The target is a nucleotidyl-binding protein from Campylobacterota.

Target sequence: MSGITFSKINLSHLIDHHIALLERFGIKDEVPFSLIFFSLEERKEIDSLEMFQRILRRTDAIFNHSNHYVVMLTGTDWNGATEVLSGIQNFLDQEPFDNVVTYPEDGADAKALLHRLRDLVETNCNIKTDLLK

Starting minibinder: HMSLGEPKFYVKTATWMIFPLMMAAEARAKGEPEAKIQFYIRQFEEEARKNPEIAEDVLRDAERILERDRREQ

Predicted starting complex, target first:
């Protein structure tokens, strides 16, 4: 059921659109959002339909390329995003890495945020992915 | 004066609307099954009924994003 592949341009444009809305209404300092990264390279069997249906109801957007995933968590600061990511990694039986960036602290636009997340993912997991370029 | 809740409501609602529209457009471009496309369209329509003025803005914004994506291919 999952498996919709978004282009990098679509992810970037959706992030920049969200930032523009926050700026338009003057609430960018009150309503942060976060991006988290995880991988499904584990052999652990996942009811992916059930997990993504649950994630879709709790988060705003899931983007994937191959087995790499980025989730945009609107209204979510770094601490909240770290908790969501830790829950996902725990379900996947994975090592907890803080592959999390938060607007505006980690970047002023989609390009800066995605570059920062790419750097974290490469440092923490030695993973390179076209999803974050 | 405006309560802080109204801007937050608008941004959340508009974002929730635009995501399924972009998913539907992507699914259609990839030739995904019609049932999957309609699943996303229904998600948009459910929110659009509740907030038709926001839905008008979202449709306009989605068109701009999709046009820009097409030009940049």
């Amino acid at each position: 059921m999952s498996g919709i592949t978004f282009s990098k341009i679509n992810l970037s444009h959706l992030i920049d659109h969200h930032i523009a809305l926050l700026e338009r209404f003057g609430i960018k300092d009150e309503v942060p959002f976060s991006l988290i990264f995880f991988s499904l390279e584990e052999r652990k069997e996942i009811d992916s339909l059930e997990m993504f249906q649950r994630i879709l109801r709790r988060t705003d957007a899931i983007f994937n390329h191959s087995n790499h995933y980025v989730v945009m968590l609107t209204g979510t600061d770094w601490n909240g995003a770290t908790e969501v990511l830790s829950g996902i990694q725990n379900f996947l039986d994975q090592e907890p890495f803080d592959n999390v960036v938060t607007y505006p602290e980690d970047g002023a636009d989609a390009k800066a945020l995605l570059h920062r997340l790419r750097d974290l993912v490469e440092t923490n997991c030695n993973i390179k992915t076209d999803l974050l370029k | 004066h405006m309560s802080l809740g109204e801007p937050k409501f608008y941004v959340k609602t508009a974002t929730w609307m635009i995501f399924p529209l972009m998913m539907a457009a992507e699914a259609r471009a990839k030739g995904e099954p019609e049932a999957k496309i309609q699943f996303y369209i229904r998600q948009f329509e459910e929110e659009a009924r509740k907030n038709p003025e926001i839905a008008e803005d979202v449709l306009r914004d989605a068109e701009r994003i999709l046009e820009r994506d097409r030009r940049e291919q």

Every structure and outcome here is a computed prediction, not a laboratory measurement.

## Design 1

Binder E72 only grazes target H13. Where does E72K stand against the starting design, the first incumbent, in predicted binding?

Result: Level, so the incumbent stays. The binder shifts, and K72 makes no steady contact, suggesting that this position contributes little.

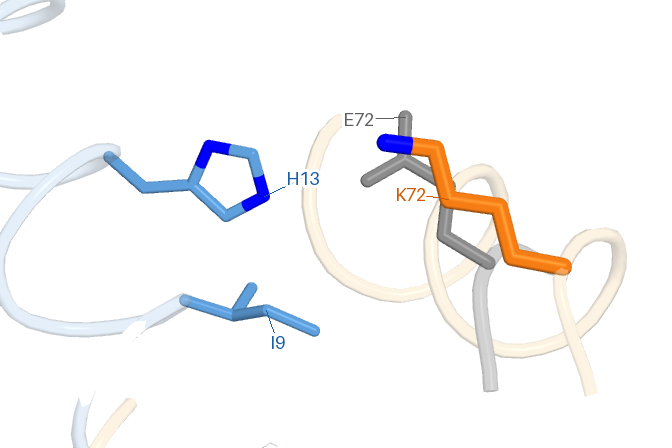
E72K near target I9 and H13, with the old side chain gray, the new one orange and target residues blue. Here and below, any dashes link polar atoms that lie close in one sampled model; the text follows the consensus of the predictions, so the two can differ.

## Design 2

Binder A14 brushes target L21, and binder I65 rests on target H17. What happens to binding with A14W/I65Q?

Result: Predicted binding falls sharply, with no reliable placement for the binder. Tryptophan may crowd the interface or glutamine may weaken the packing, but their effects cannot be separated.

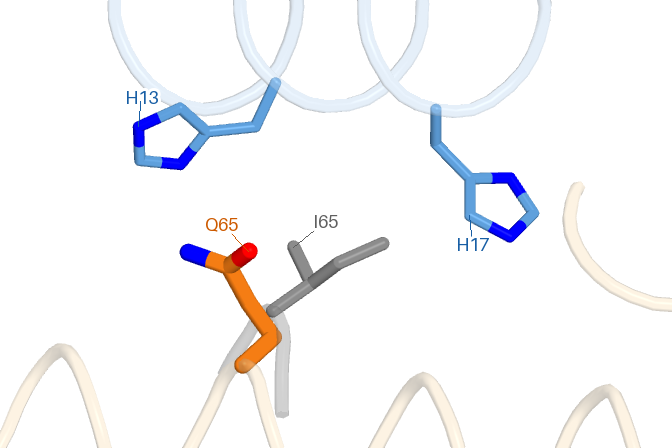
I65Q, laid onto the incumbent's pose, with target H13 and H17.

## Design 3

Binder M22 packs against target L14. Does binding get better or worse with M22D?

Result: Much worse, the prediction says, and no convincing pose emerges. A short, charged aspartate probably cannot replace methionine against a hydrophobic leucine.

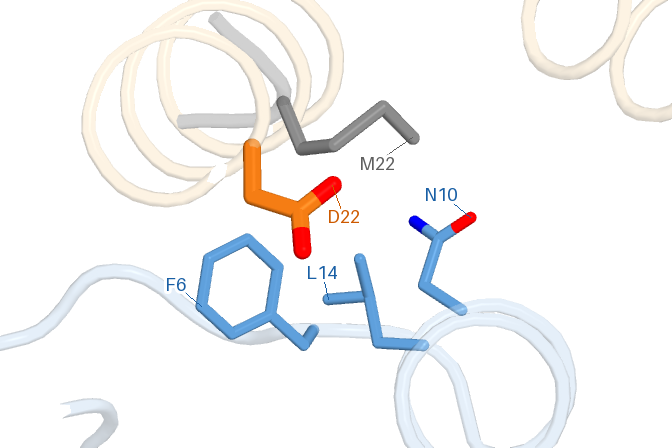
M22D, overlaid on the incumbent's pose, with target F6, N10 and L14.

## Design 4

Binder I18 lightly touches target L14 and H17. Does I18Q outperform the incumbent?

Result: No, it is predicted to underperform badly, and its placement is uncertain. Despite its light contacts, position 18 may be too enclosed for a polar amide.

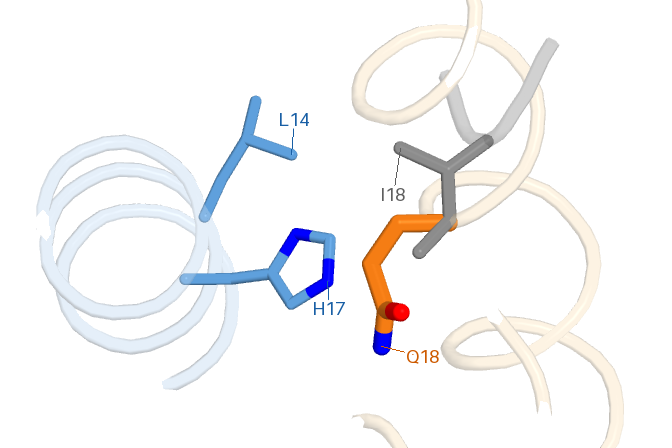
I18Q beside target L14 and H17.

## Design 5

Binder E26 lies against target F6. Where does E26L stand relative to the incumbent?

Result: Behind it in predicted binding, without a dependable pose. The old contact does not explain this, since leucine ordinarily suits an aromatic neighbor. Glutamate's polar end may matter.

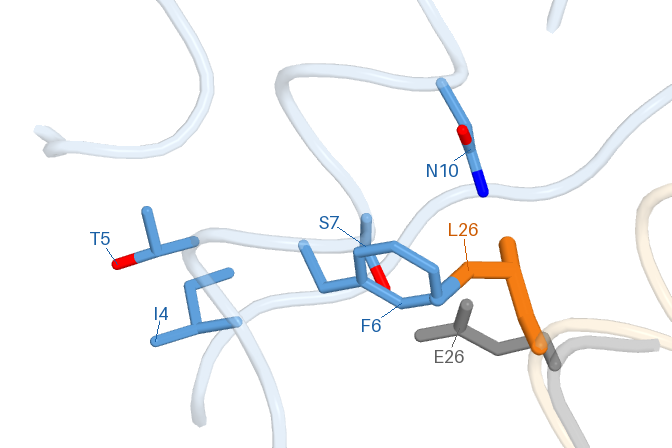
E26L with target I4, T5, F6, S7 and N10.

## Design 6

Binder F19 contacts target F6, D60 and A61, while binder I65 meets target H17. What does F19Q/I65E do to binding?

Result: Computed binding drops steeply, leaving the pose unresolved. Both mutations replace hydrophobic packing residues with polar ones, so either could be responsible.

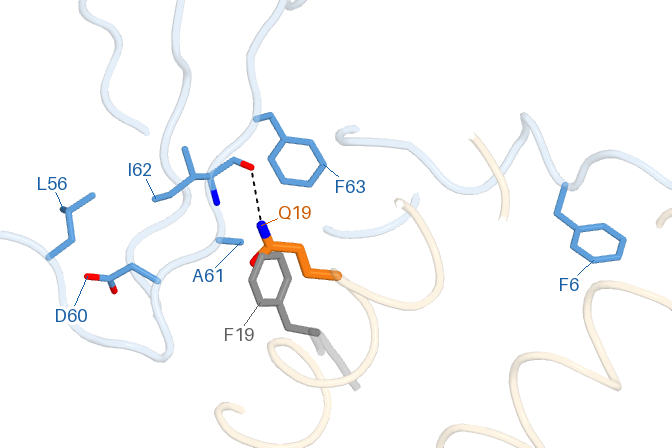
F19Q among target F6, L56, D60, A61, I62 and F63.

## Design 7

Binder M23 sits against target I4 and F6, and binder D61 touches and hydrogen-bonds to target H17. Is binding stronger or weaker with M23Q/D61L?

Result: Far weaker in the prediction, with no trustworthy pose. Polarity beside a hydrophobic patch, the loss of a hydrogen-bonding group, or both may be the cause.

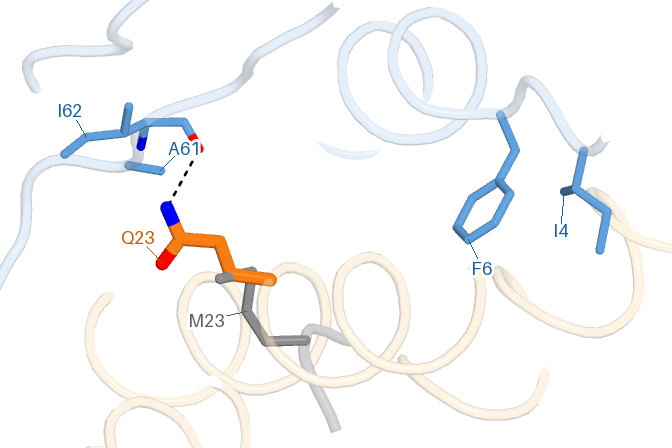
M23Q with target I4, F6, A61 and I62.

## Design 8

Binder P7 leans on target F25 and I27, and binder M23 on target I4 and F6. Does P7F/M23W beat the incumbent?

Result: No, it is expected to bind much more weakly, and it cannot be placed with confidence. Either large aromatic side chain might exceed the room available.

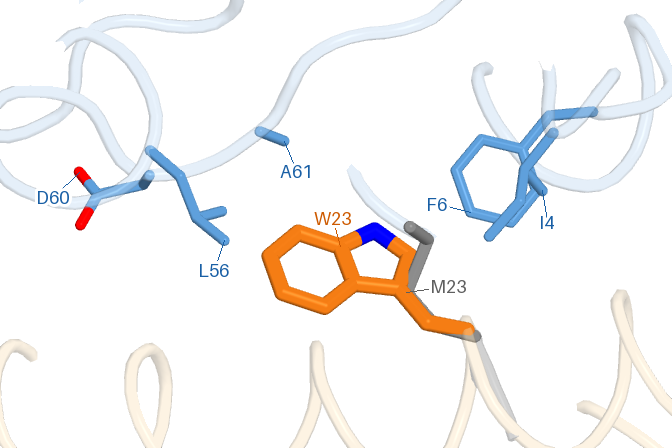
M23W, superimposed on the incumbent's pose, with target I4, F6, L56, D60 and A61.

## Design 9

P7F alone changes just the binder proline touching target F25 and I27. How does it rank against the incumbent?

Result: Far behind in predicted binding, again without a reliable pose. P7F is damaging by itself, perhaps because its rigid ring fits poorly. The effect of M23W remains unknown.

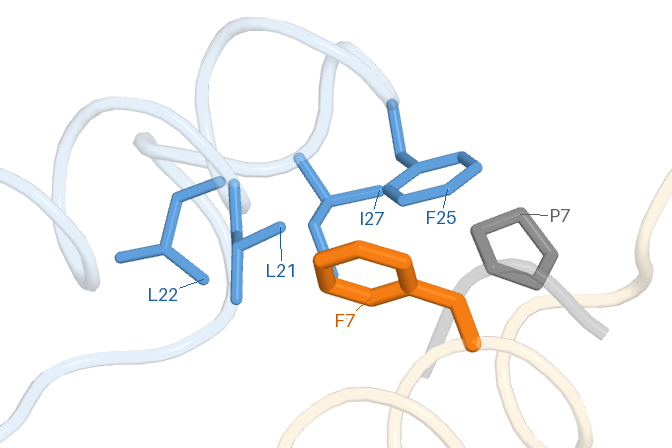
P7F near target L21, L22, F25 and I27.

## Design 10

Binder D69, in the third helix, hydrogen-bonds to target H13. What happens to binding with D69M?

Result: Predicted binding rises greatly, making this the new incumbent. M69 packs against target F6, I9, N10 and H13. Binder I18 settles onto target H17, and binder M22 gains packing and a backbone hydrogen bond with target N10. The broader nonpolar contact appears to outweigh the hydrogen bonds lost at binder positions 61, 68 and 69.

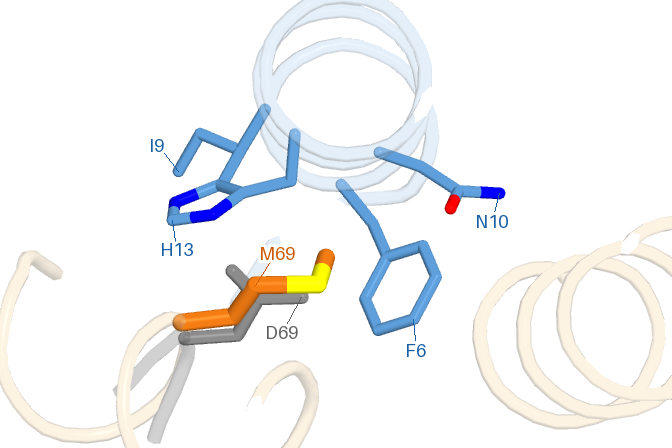
D69M with target F6, I9, N10 and H13.

## Design 11

Binder E26 now touches target F6 and S7 and hydrogen-bonds to target S7 and N10, while binder L66 skims target F6. Does binding strengthen or weaken with E26P/L66K?

Result: It weakens greatly, as modelled. The pose shifts, P26 keeps only target F6, and K66 has no stable contact. Proline removes the hydrogen bonds and may distort the first helix, though lysine could share the blame.

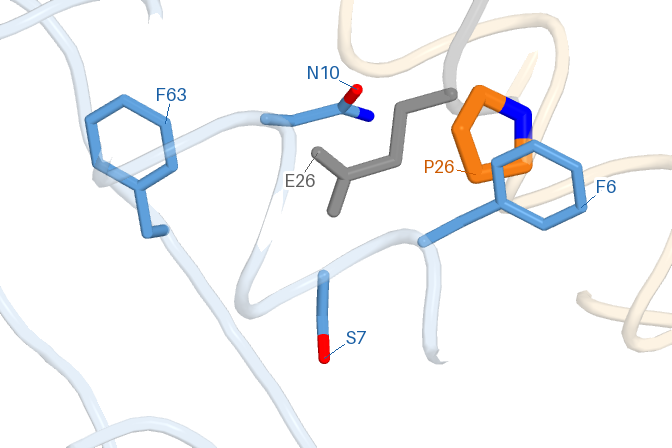
E26P with target F6, S7, N10 and F63.

## Design 12

Binder P7 still rests on target F25 and I27. Does P7K outperform the incumbent?

Result: No, predicted binding is on par, and the incumbent stays. K7 keeps both contacts, while gains and losses elsewhere seem to cancel. Lysine's flexible hydrocarbon stem probably fits where phenylalanine's ring is awkward.

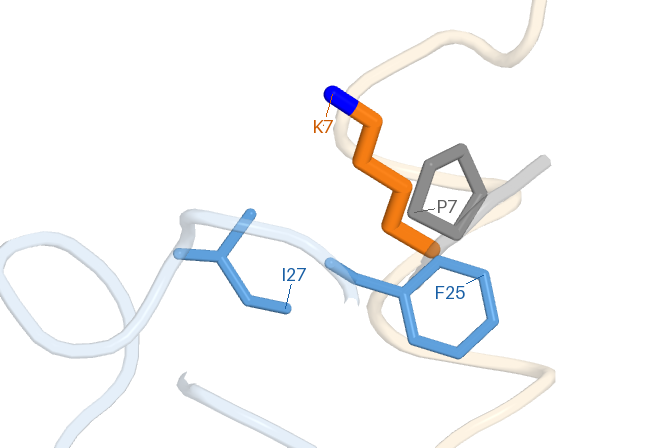
P7K beside target F25 and I27.

## Design 13

Binder W16, in the first helix, lies against target R58 and T59. Where does W16I stand relative to the incumbent?

Result: Ahead in predicted binding, so it takes over. I16 touches the same residues. Binder Y40 gains a hydrogen bond to target Q53, while binder K30 loses one to the backbone of target N64. A smaller side chain may sit more easily against the target loop, though the contacts give no clear explanation.

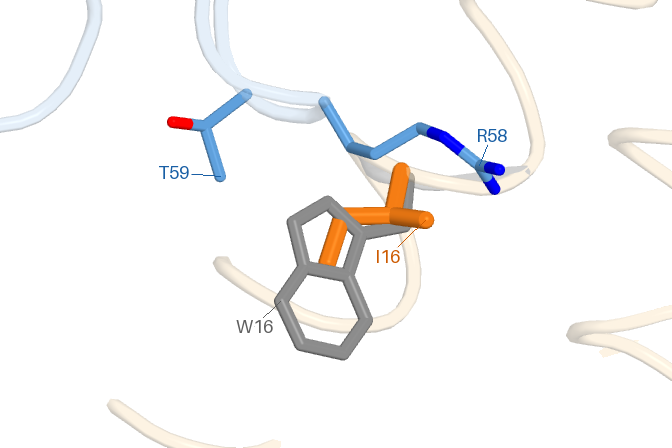
W16I with target R58 and T59.

## Design 14

Binder P7 contacts target F25 and I27, and binder M23 now meets target F63. What happens to binding with P7K/M23A?

Result: Predicted binding increases, and both mutations join the incumbent. K7 retains proline's partners, A23 packs against target I4 and F6, and binder L4 reaches target I27 and E30, although binder K8 loses its salt bridge to that glutamate. Alanine may let the helix sit closer. P7K was neutral earlier, which hints at M23A, but that comparison predates W16I, so the credit stays with the pair.

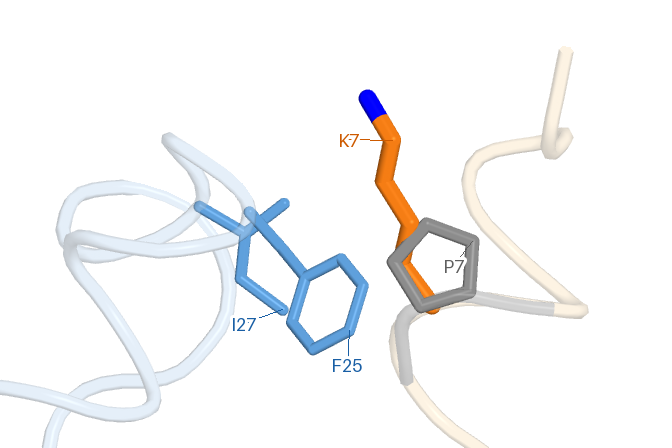
P7K with target F25 and I27.

## Design 15

Binder I18 packs against target H17. Does binding improve or worsen with I18M?

Result: Neither, by the prediction, so isoleucine stays. M18 keeps the same contact. Taken with I18Q, this suggests that hydrophobic character matters more here than exact shape.

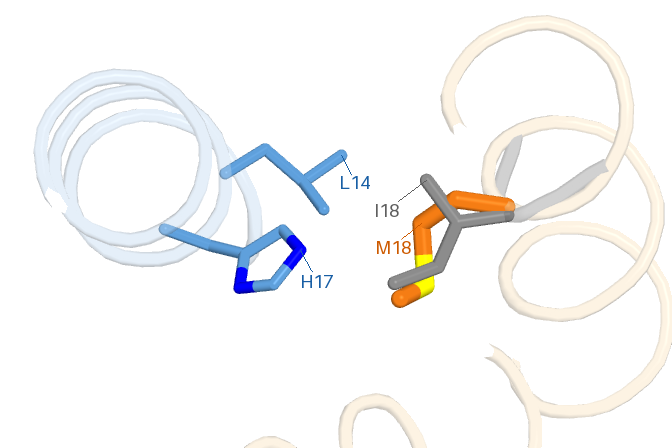
I18M near target L14 and H17.

## Design 16

Binder K7 lies along target F25 and I27, and binder I65 against target H17. Does K7F/I65H surpass the incumbent?

Result: No, its predicted binding is far weaker. F7 keeps the same partners, but H65 touches target H13 instead of H17. Binder M2 loses target F25, and binder Q43 loses its hydrogen bond to target M1. Phenylalanine is suspect given P7F, though histidine may also hurt.

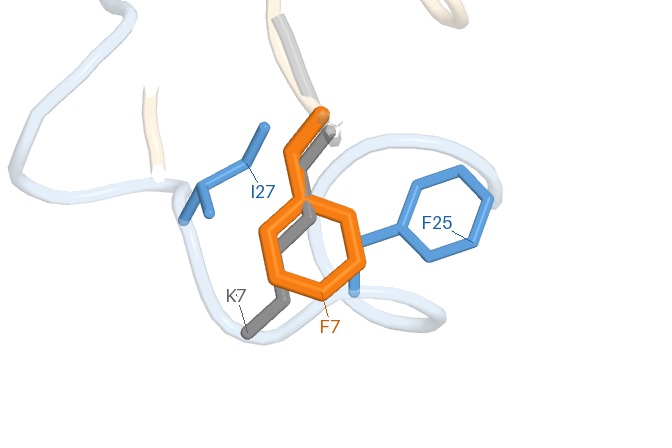
K7F beside target F25 and I27.

## Design 17

Binder Q43, in the second helix, touches target M1 and hydrogen-bonds to its backbone. Where does Q43W stand against the incumbent?

Result: Level in predicted binding, so it is not kept. W43 packs against target M1 and I4. The added contact may be offset by the lost hydrogen bond and by binder K50 approaching the like-charged target R58.

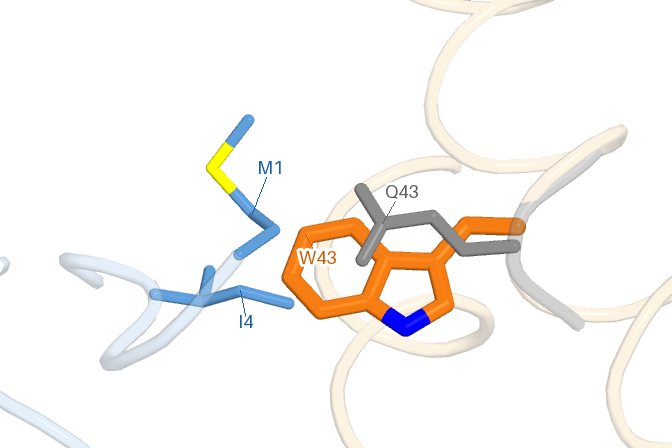
Q43W with target M1 and I4.

## What the target wants

The best design is Design 14, which carries P7K/W16I/M23A/D69M and is predicted to bind far better than the start.

Final sequence: HMSLGEKKFYVKTATIMIFPLMAAAEARAKGEPEAKIQFYIRQFEEEARKNPEIAEDVLRDAERILERMRREQ

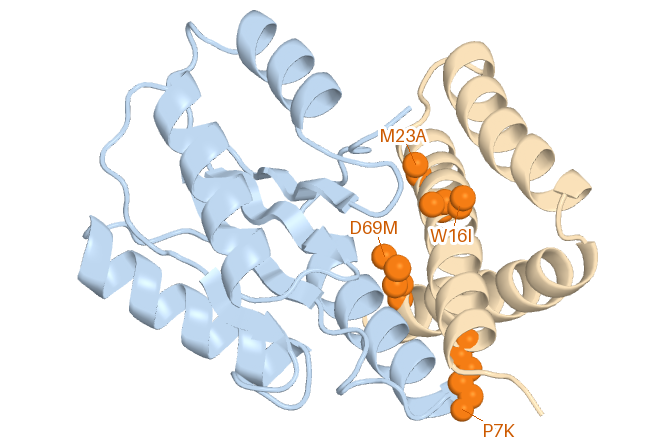
The final complex, with the target pale blue, the binder pale orange and side chains that differ from the start as orange spheres.

The predictions favor a largely hydrophobic binder face against target F6 and the target helix bearing I9, H13, L14 and H17. The clearest preferences are for methionine over aspartate at binder positions 22 and 69, and for isoleucine or methionine at 18. Binder F19 and I65 also seem worth keeping, although they were changed only in paired mutations.

At the polar patch formed by target S7 and N10, the predictions favor a hydrogen-bonding glutamate at binder position 26. They prefer isoleucine to tryptophan at binder position 16, beside target R58 and T59. They also favor a small alanine at binder position 23, against target I4 and F6, together with lysine at binder position 7, against target F25 and I27.

Binder positions 43 and 72 tolerate the substitutions tried, without gain. The binder changes to avoid, on these predictions, are phenylalanine at 7, glutamine at 18, aspartate at 22 and the loss of glutamate at 26.